The target is an anti-sigma factor antagonist from an Omnitrophica bacterium.

Target sequence: MSLDIKIIKKRDYVYSAELAGAIDGESYQQLEEELKEIIDEKTKAVILDMGRVDYISSIGIRVVVWAKKQLQKRNATFAMINLQPQIKKVFEMMKILPMVDIFSNMPEADKYIDQIIKDEIAKKNP

The binder is a 68-residue minibinder, which starts as: MIDFSEDLDEEELFELADYLQRYITRRARQGNGPATDEELDEAAREAYAMFLEMLAERKRRERERRRQ

Computed backbone of the complex, before any changes:
């Protein structure tokens, strides 16, 4: 199984990664390396589009958790969208859903991220 | 409403993920893959119950070895 990754810069410091295929023992490093390229001290949000991901192994899930932790350390947002039902069920049973922000689609993720960014601007400009 | 146990540690949760994926794949190859959300829930509950039984037996064996 292979994994295709397309990185989209949505706006300054906000990226999405469109994934297709499987996140497994043969592809997890590819995902990790691509995410490392977009996660730095200025990054405000990364959105992982899982709409064409039909399989994720435990090592793949570790990369997802790693990415969340990296962004959390930087006070940045990690979100996932378009999870296929079988993938969402796995995350639910692992109790990983509370650890990450999951949305039905890109517009809902965008609203959440916009609110986070607005709140941070307000704190700096009381 | 599914009530999964909160007693799994991080490594056990990751092992569960692989177990679930293998179980769902095996059912699909037999022509019994989930066609609805309800069938997916049933398959997930079956796999989870089987996983917990396997895990409990593993922990029992480990406890017995530590006593010896």

The site spans two stretches of the target. One includes Y55, S57, S58, I61 and R62. The other runs from P85 to K95 and places the nonpolar V90, M93 and M94 between the positively charged K89 and K95. The binder meets this surface with an N-terminal loop and two helices.

All structures and binding changes here are a model's predictions, not measurements. Each mutant is made from and compared with the reference, meaning the best design so far.

## E6→W + E11→A + L13→I

If these substitutions are made, the binder is predicted to bind the target worse. In the starting design, binder E11 forms a salt bridge with target R62, binder L13 rests against target M94, and binder E6 grazes target K95. The mutant cannot be placed reliably on the target. Losing the salt bridge is a plausible cost, but its effect cannot be separated from the other changes.

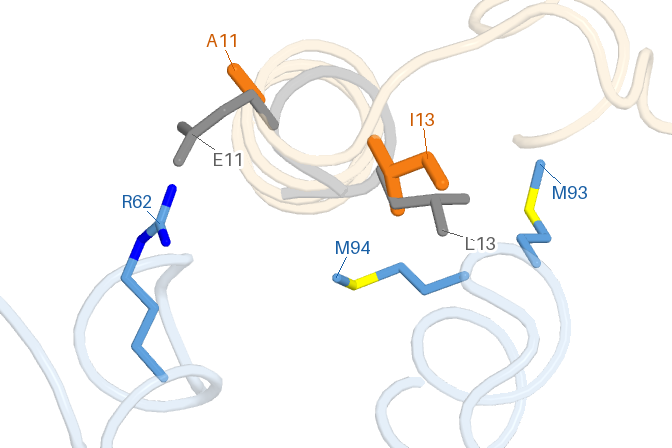
L13→I and E11→A near target R62, M93 and M94, with old side chains in gray, new ones in orange and target residues in blue. Dashes in these pictures mark polar contacts in a single prediction; the description keeps to bonds found in a majority of the models.

## F4→L + S5→Y + D18→N

Per the model, binding after these substitutions moves downward. In the binder's loop, F4 lies against target M93 and S5 makes a backbone hydrogen bond to target K95. On helix 1, D18 hydrogen bonds to target S58, including its backbone. Asparagine keeps aspartate's shape but lacks its charge, which could weaken those bonds, although the mutant's pose is too uncertain to tell.

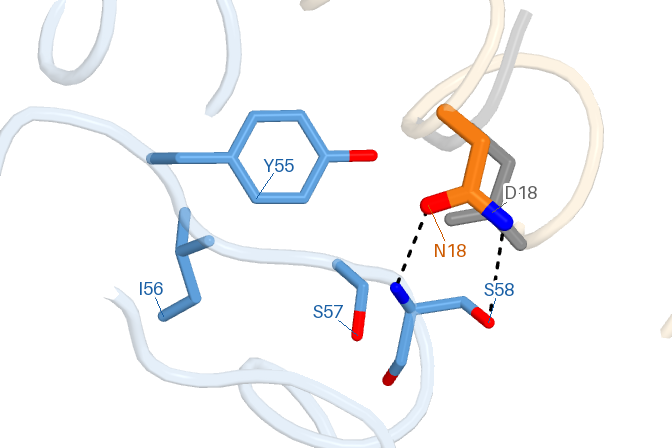
D18→N beside target Y55, I56, S57 and S58.

## E6→R

What E6→R produces is essentially unaltered predicted binding. The binder's glutamate only brushes target K95, and the arginine finds no lasting partner. Tolerance of a charge reversal suggests that this loop position contributes little. The starting design remains the reference.

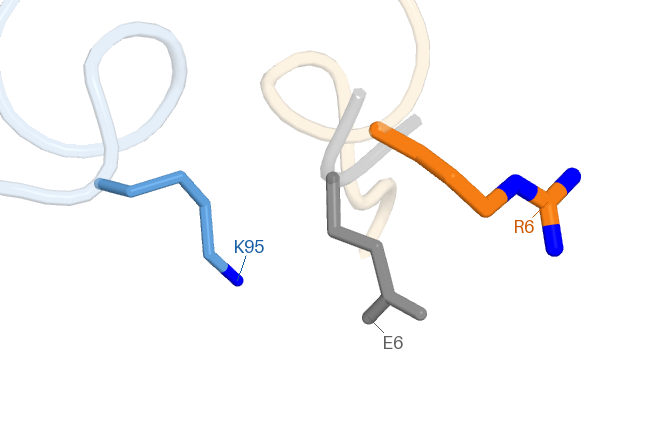
E6→R with target K95.

## Q21→M

In the computational screen, Q21→M is predicted to strengthen binding greatly. This helix 1 position sits against target Y55 and V90 both before and after, while binder A44 loses its contact with target M93.

Since position 21 keeps the same partners, the likely explanation is chemical fit. Glutamine ends in a polar amide, which is costly to shield from water without a hydrogen bond in return. Methionine has similar reach, and its nonpolar end suits an aromatic ring and a valine. This mutant becomes the reference.

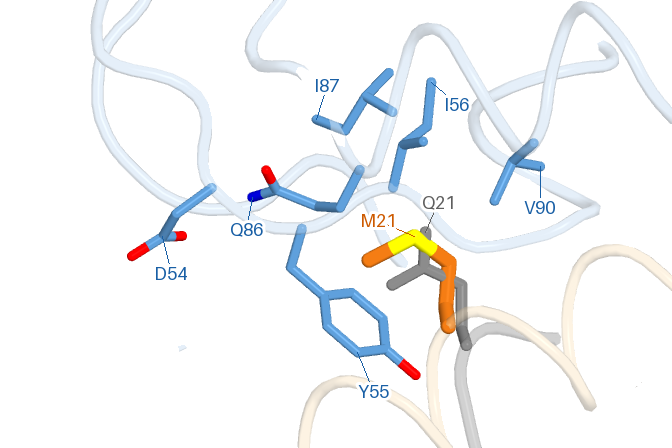
Q21→M among target Y55, I56, I87 and V90.

## F14→I

The modelled grip of the F14→I mutant loosens sharply. From helix 1, F14 spreads across target S58, I61, R62 and M94. Isoleucine retains S58 and R62 but lets go of the hydrophobic I61 and M94. The shorter, branched side chain apparently cannot bridge the two stretches of the site. New contacts from binder M21 to target I87 and binder A44 to target M93 do not compensate.

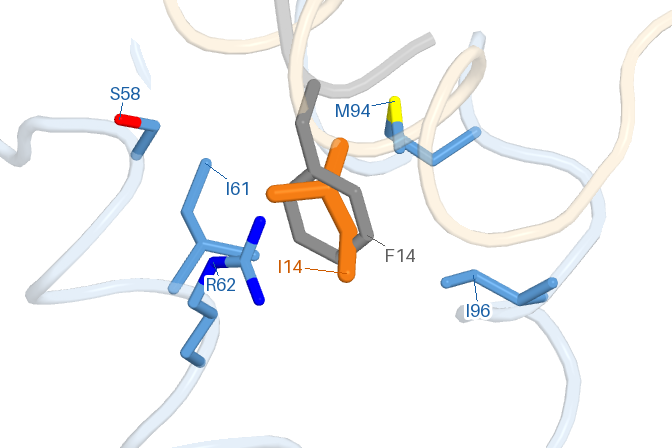
F14→I with target S58, I61, R62 and M94.

## D18→G

With D18→G, the binder is expected to bind worse. Glycine gives up the hydrogen bonds to target S58 and scarcely reaches that residue. Binder F14 also exchanges its contact with target S58 for one with V65. The loss probably reflects a missing polar anchor, and glycine's flexibility may also destabilize helix 1.

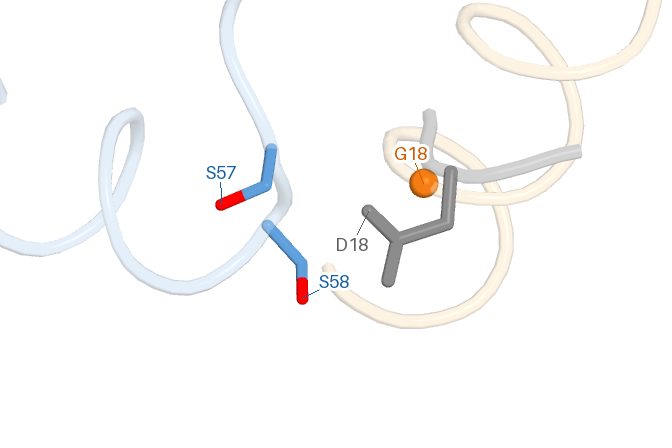
D18→G beside target S57 and S58.

## M21→R

Relative to the reference, computed binding after M21→R moves steeply downward. Binder M21 nestles against target Y55 and V90, whereas the arginine mutant has no dependable pose. A charged group is presumably even harder to accommodate here than the original amide, which fits a preference for nonpolar contact.

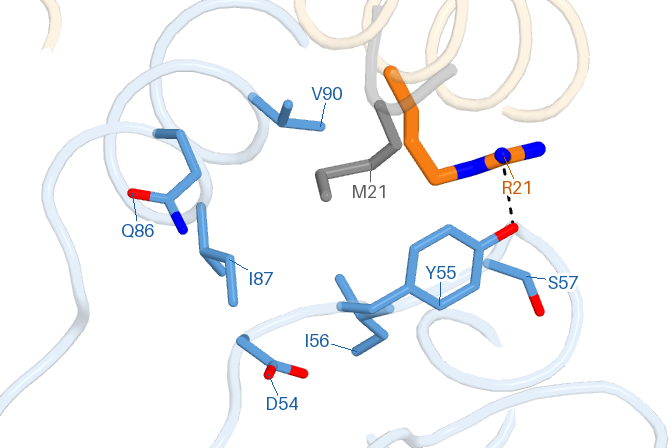
M21→R among target Y55, I56, I87 and V90.

## D3→H + S5→T + Y48→W

This combination produces weaker predicted binding. In the reference's loop, D3 forms a salt bridge with target K95 and S5 hydrogen bonds to the backbone of target M93. Histidine and threonine preserve neither interaction. On helix 2, W48 meets target M93 as the tyrosine does, while L40 loses target K89. The lost loop interactions are a reasonable suspect, but no substitution is tested alone.

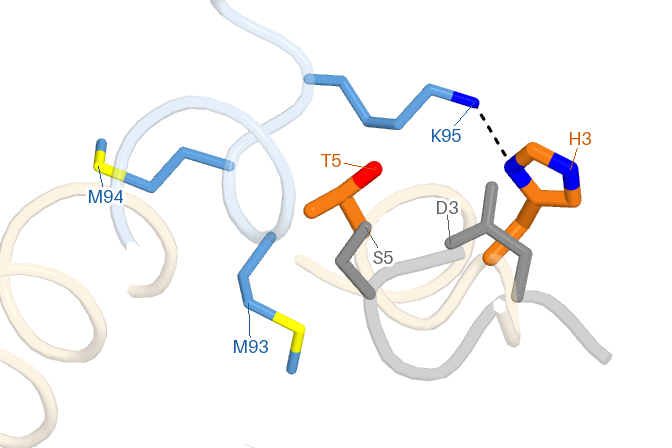
S5→T and D3→H near target M93, M94 and K95.

## R22→M + A44→L + Y48→G

These substitutions are predicted to leave binding about the same. On helix 2, glycine removes the contact between position 48 and target M93, while leucine at 44 keeps target K89 and extends to M93. Binder D37 gains a salt bridge with K89, and binder position 22 stays at the fringe of target Y55. Gains and losses may cancel, or each may be small. The reference still carries only Q21→M.

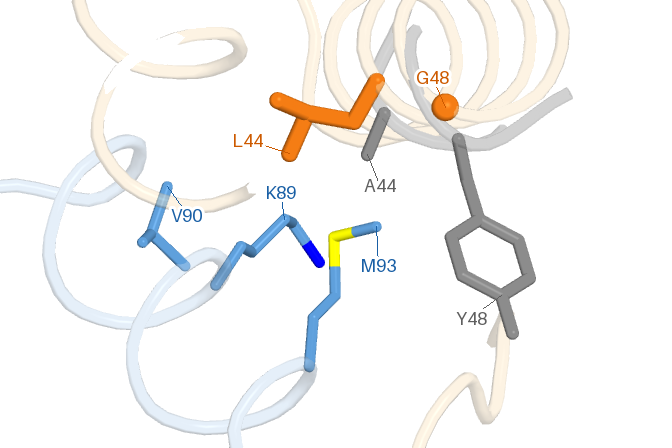
A44→L and Y48→G with target K89, V90 and M93.

## D41→E

Introducing D41→E lowers the binder's predicted affinity. The longer acid on helix 2 keeps the salt bridge with target K89 and adds packing against K89 and M93. Elsewhere, binder A44 gains target M93, but binder M21 loses target V90 and binder Y48 loses M93. The extra methylene may shift how the binder sits, so that a local gain costs packing farther away.

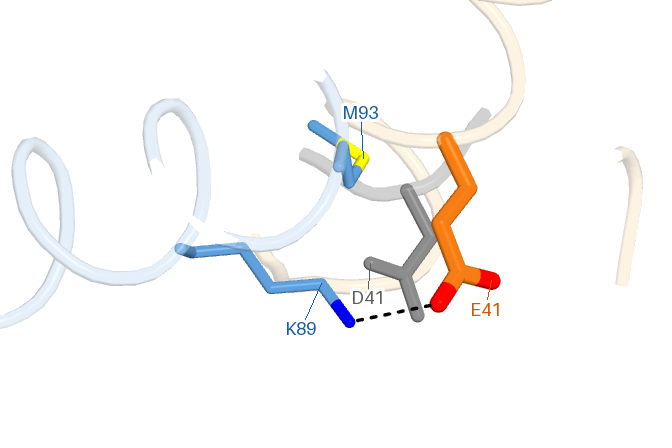
D41→E with target K89 and M93, the old binder overlaid on the new pose.

## L16→F + L20→Q + M21→Q

This mutant's computed hold on the target loosens. All three positions lie on helix 1. F16 settles against target M93, which the leucine hardly reaches, but Q20 keeps target V90 while losing M93. Q21 returns an amide to target Y55 and V90, and binder I24, L40 and Y48 also lose contacts. Undoing the favorable Q21→M probably contributes, and the separate effects at 16 and 20 cannot be read from this mutant.

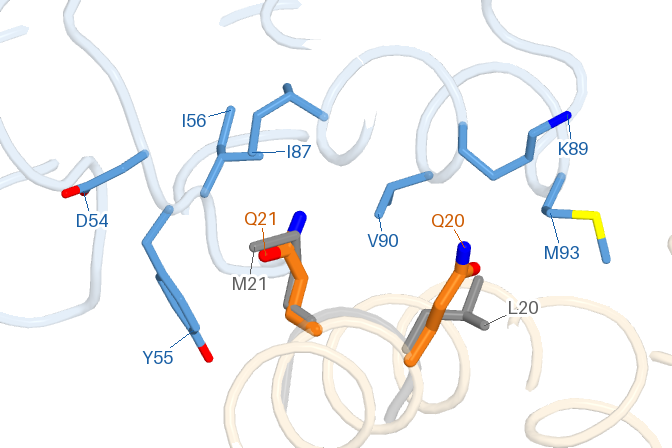
M21→Q and L20→Q near target Y55, I87, V90 and M93.

## F14→H + L16→R + Y48→F

If these changes are made together, the binder is expected to bind far worse. No trustworthy pose emerges, so only the old contacts offer clues. Histidine puts a smaller, more polar ring where binder F14 meets target I61 and M94. Arginine brings a charge close to target M93, and binder position 48, also against M93, loses its hydroxyl. Added polarity along helix 1 is a plausible cause.

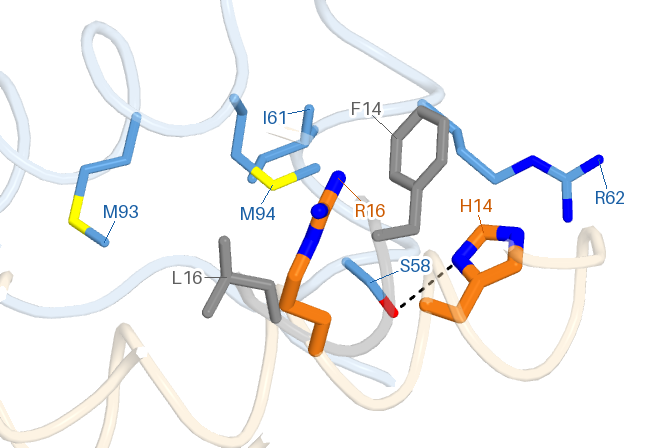
F14→H and L16→R with target S58, I61, R62, M93 and M94.

## D18→E

The model has binding move downward after D18→E. Glutamate preserves the hydrogen bonds to target S58 and also leans on S57, so the local contacts do not explain the decline. Farther off, binder M21 and A44 gain contacts while binder L20 loses target V90. Fitting in the longer acid may displace helix 1, which suggests that length matters here along with hydrogen bonding.

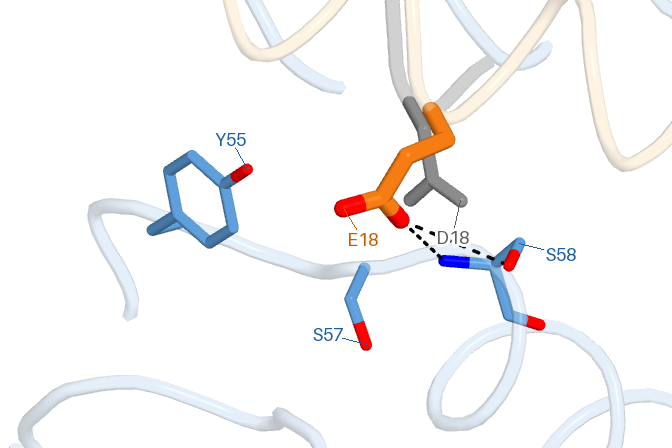
D18→E beside target Y55, S57 and S58.

## F14→L

What F14→L yields is weaker modelled binding. Leucine holds on to target S58, R62 and M94 but misses I61. The decline is milder than with isoleucine, which also misses M94. Together, these mutants suggest that hydrophobicity alone is insufficient at binder position 14, and that the reach of an aromatic ring matters.

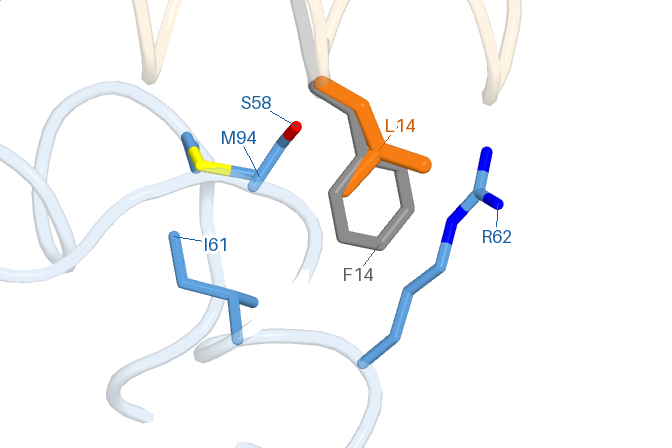
F14→L with target S58, I61, R62 and M94.

## R22→M

Screened alone, R22→M is predicted to leave binding roughly unchanged. Either side chain at this helix 1 position merely skims target Y55, so removing the charge seems to matter little. Binder A44 replaces Y48 in contact with target M93. The substitution is not carried forward.

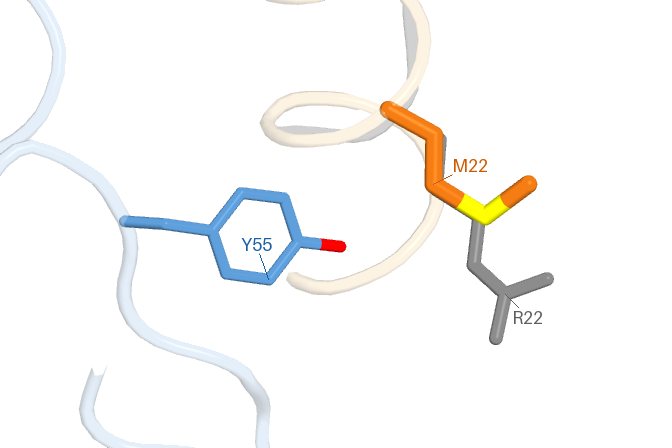
R22→M beside target Y55.

## L16→F

Introducing L16→F by itself raises predicted affinity. The larger ring turns a marginal touch on target M93 into real packing, and aromatic rings generally pair well with methionine's polarizable sulfur. Binder M21 also gains target I87, and binder A44 takes over from Y48 at M93.

The same substitution appears earlier alongside L20→Q + M21→Q, whose cost evidently masks its benefit. A losing combination can therefore contain a useful change. The reference now carries L16→F + Q21→M.

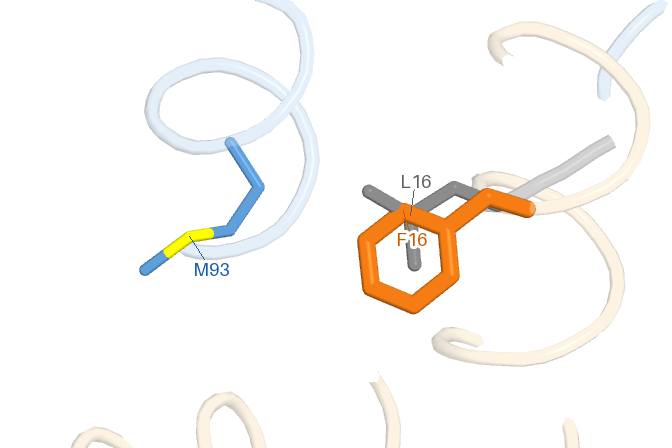
L16→F with target M93.

## S5→D + F14→Y + R22→E

The predicted grip of this mutant tightens. Binder Y14 retains the phenylalanine's contacts with target S58, I61, R62 and M94. Binder E22 forms a hydrogen bond with target Y55, which the arginine only skirts. In the loop, D5 comes just within reach of target K95, whereas the reference's serine has no stable partner.

The new hydrogen bond is an attractive explanation, and an acid near a lysine may help, but the credit cannot be assigned to any one substitution. All three are kept.

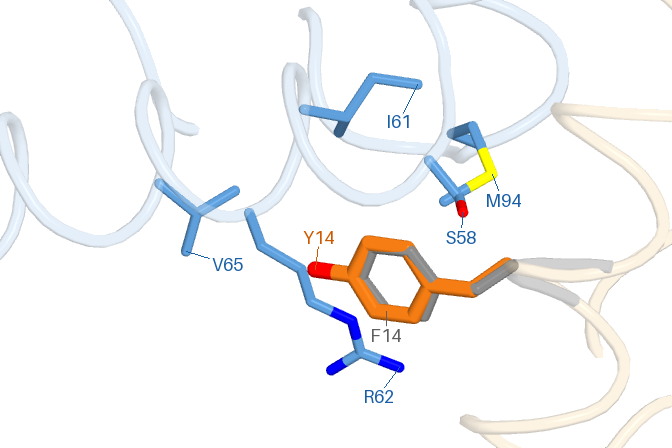
F14→Y among target S58, I61, R62, V65 and M94.

## The resulting design

The best design overall carries S5→D + F14→Y + L16→F + Q21→M + R22→E. It is predicted to bind far better than the start, with a confidently modelled interface.

Final sequence: MIDFDEDLDEEELYEFADYLMEYITRRARQGNGPATDEELDEAAREAYAMFLEMLAERKRRERERRRQ

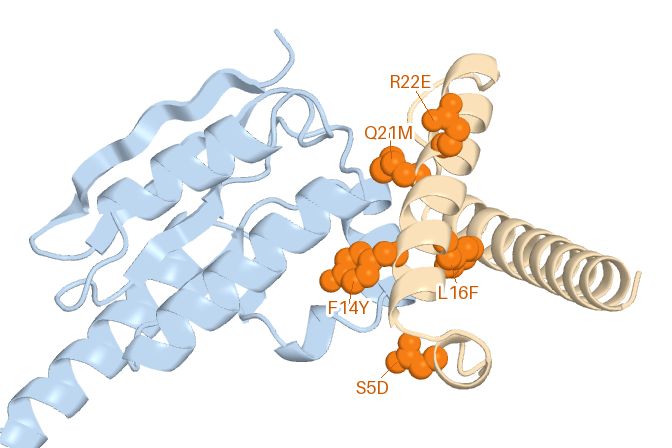
The whole final complex, with the target in pale blue, the binder in pale orange and side chains that differ from the start as orange spheres.

## What this target wants from a binder

The predictions favor an interface carried by a largely nonpolar face of helix 1. The clearest preference is for methionine at binder position 21, which in the final design lies against target Y55, I56, I87 and V90. Position 14 favors phenylalanine or tyrosine, able to span target I61 and M94, and position 16 favors phenylalanine against target M93. Binder L13, A17 and L20 complete this face, though their individual contributions are untested.

Polar contacts border that core. Aspartate is the favored residue at binder position 18, where it hydrogen bonds to target S58, and at 41, where it pairs with target K89. The best design also keeps binder E11 opposite target R62 and places binder E22 by target Y55, with support only from combined substitutions. Binder position 6 tolerates a charge reversal, and Y48 appears dispensable when position 44 is enlarged.

The predictions argue against glutamine or arginine at binder position 21, smaller aliphatic side chains at 14, and glycine at 18. They also disfavor lengthening binder D18 or D41 to glutamate, even though the hydrogen bonds or salt bridge survive.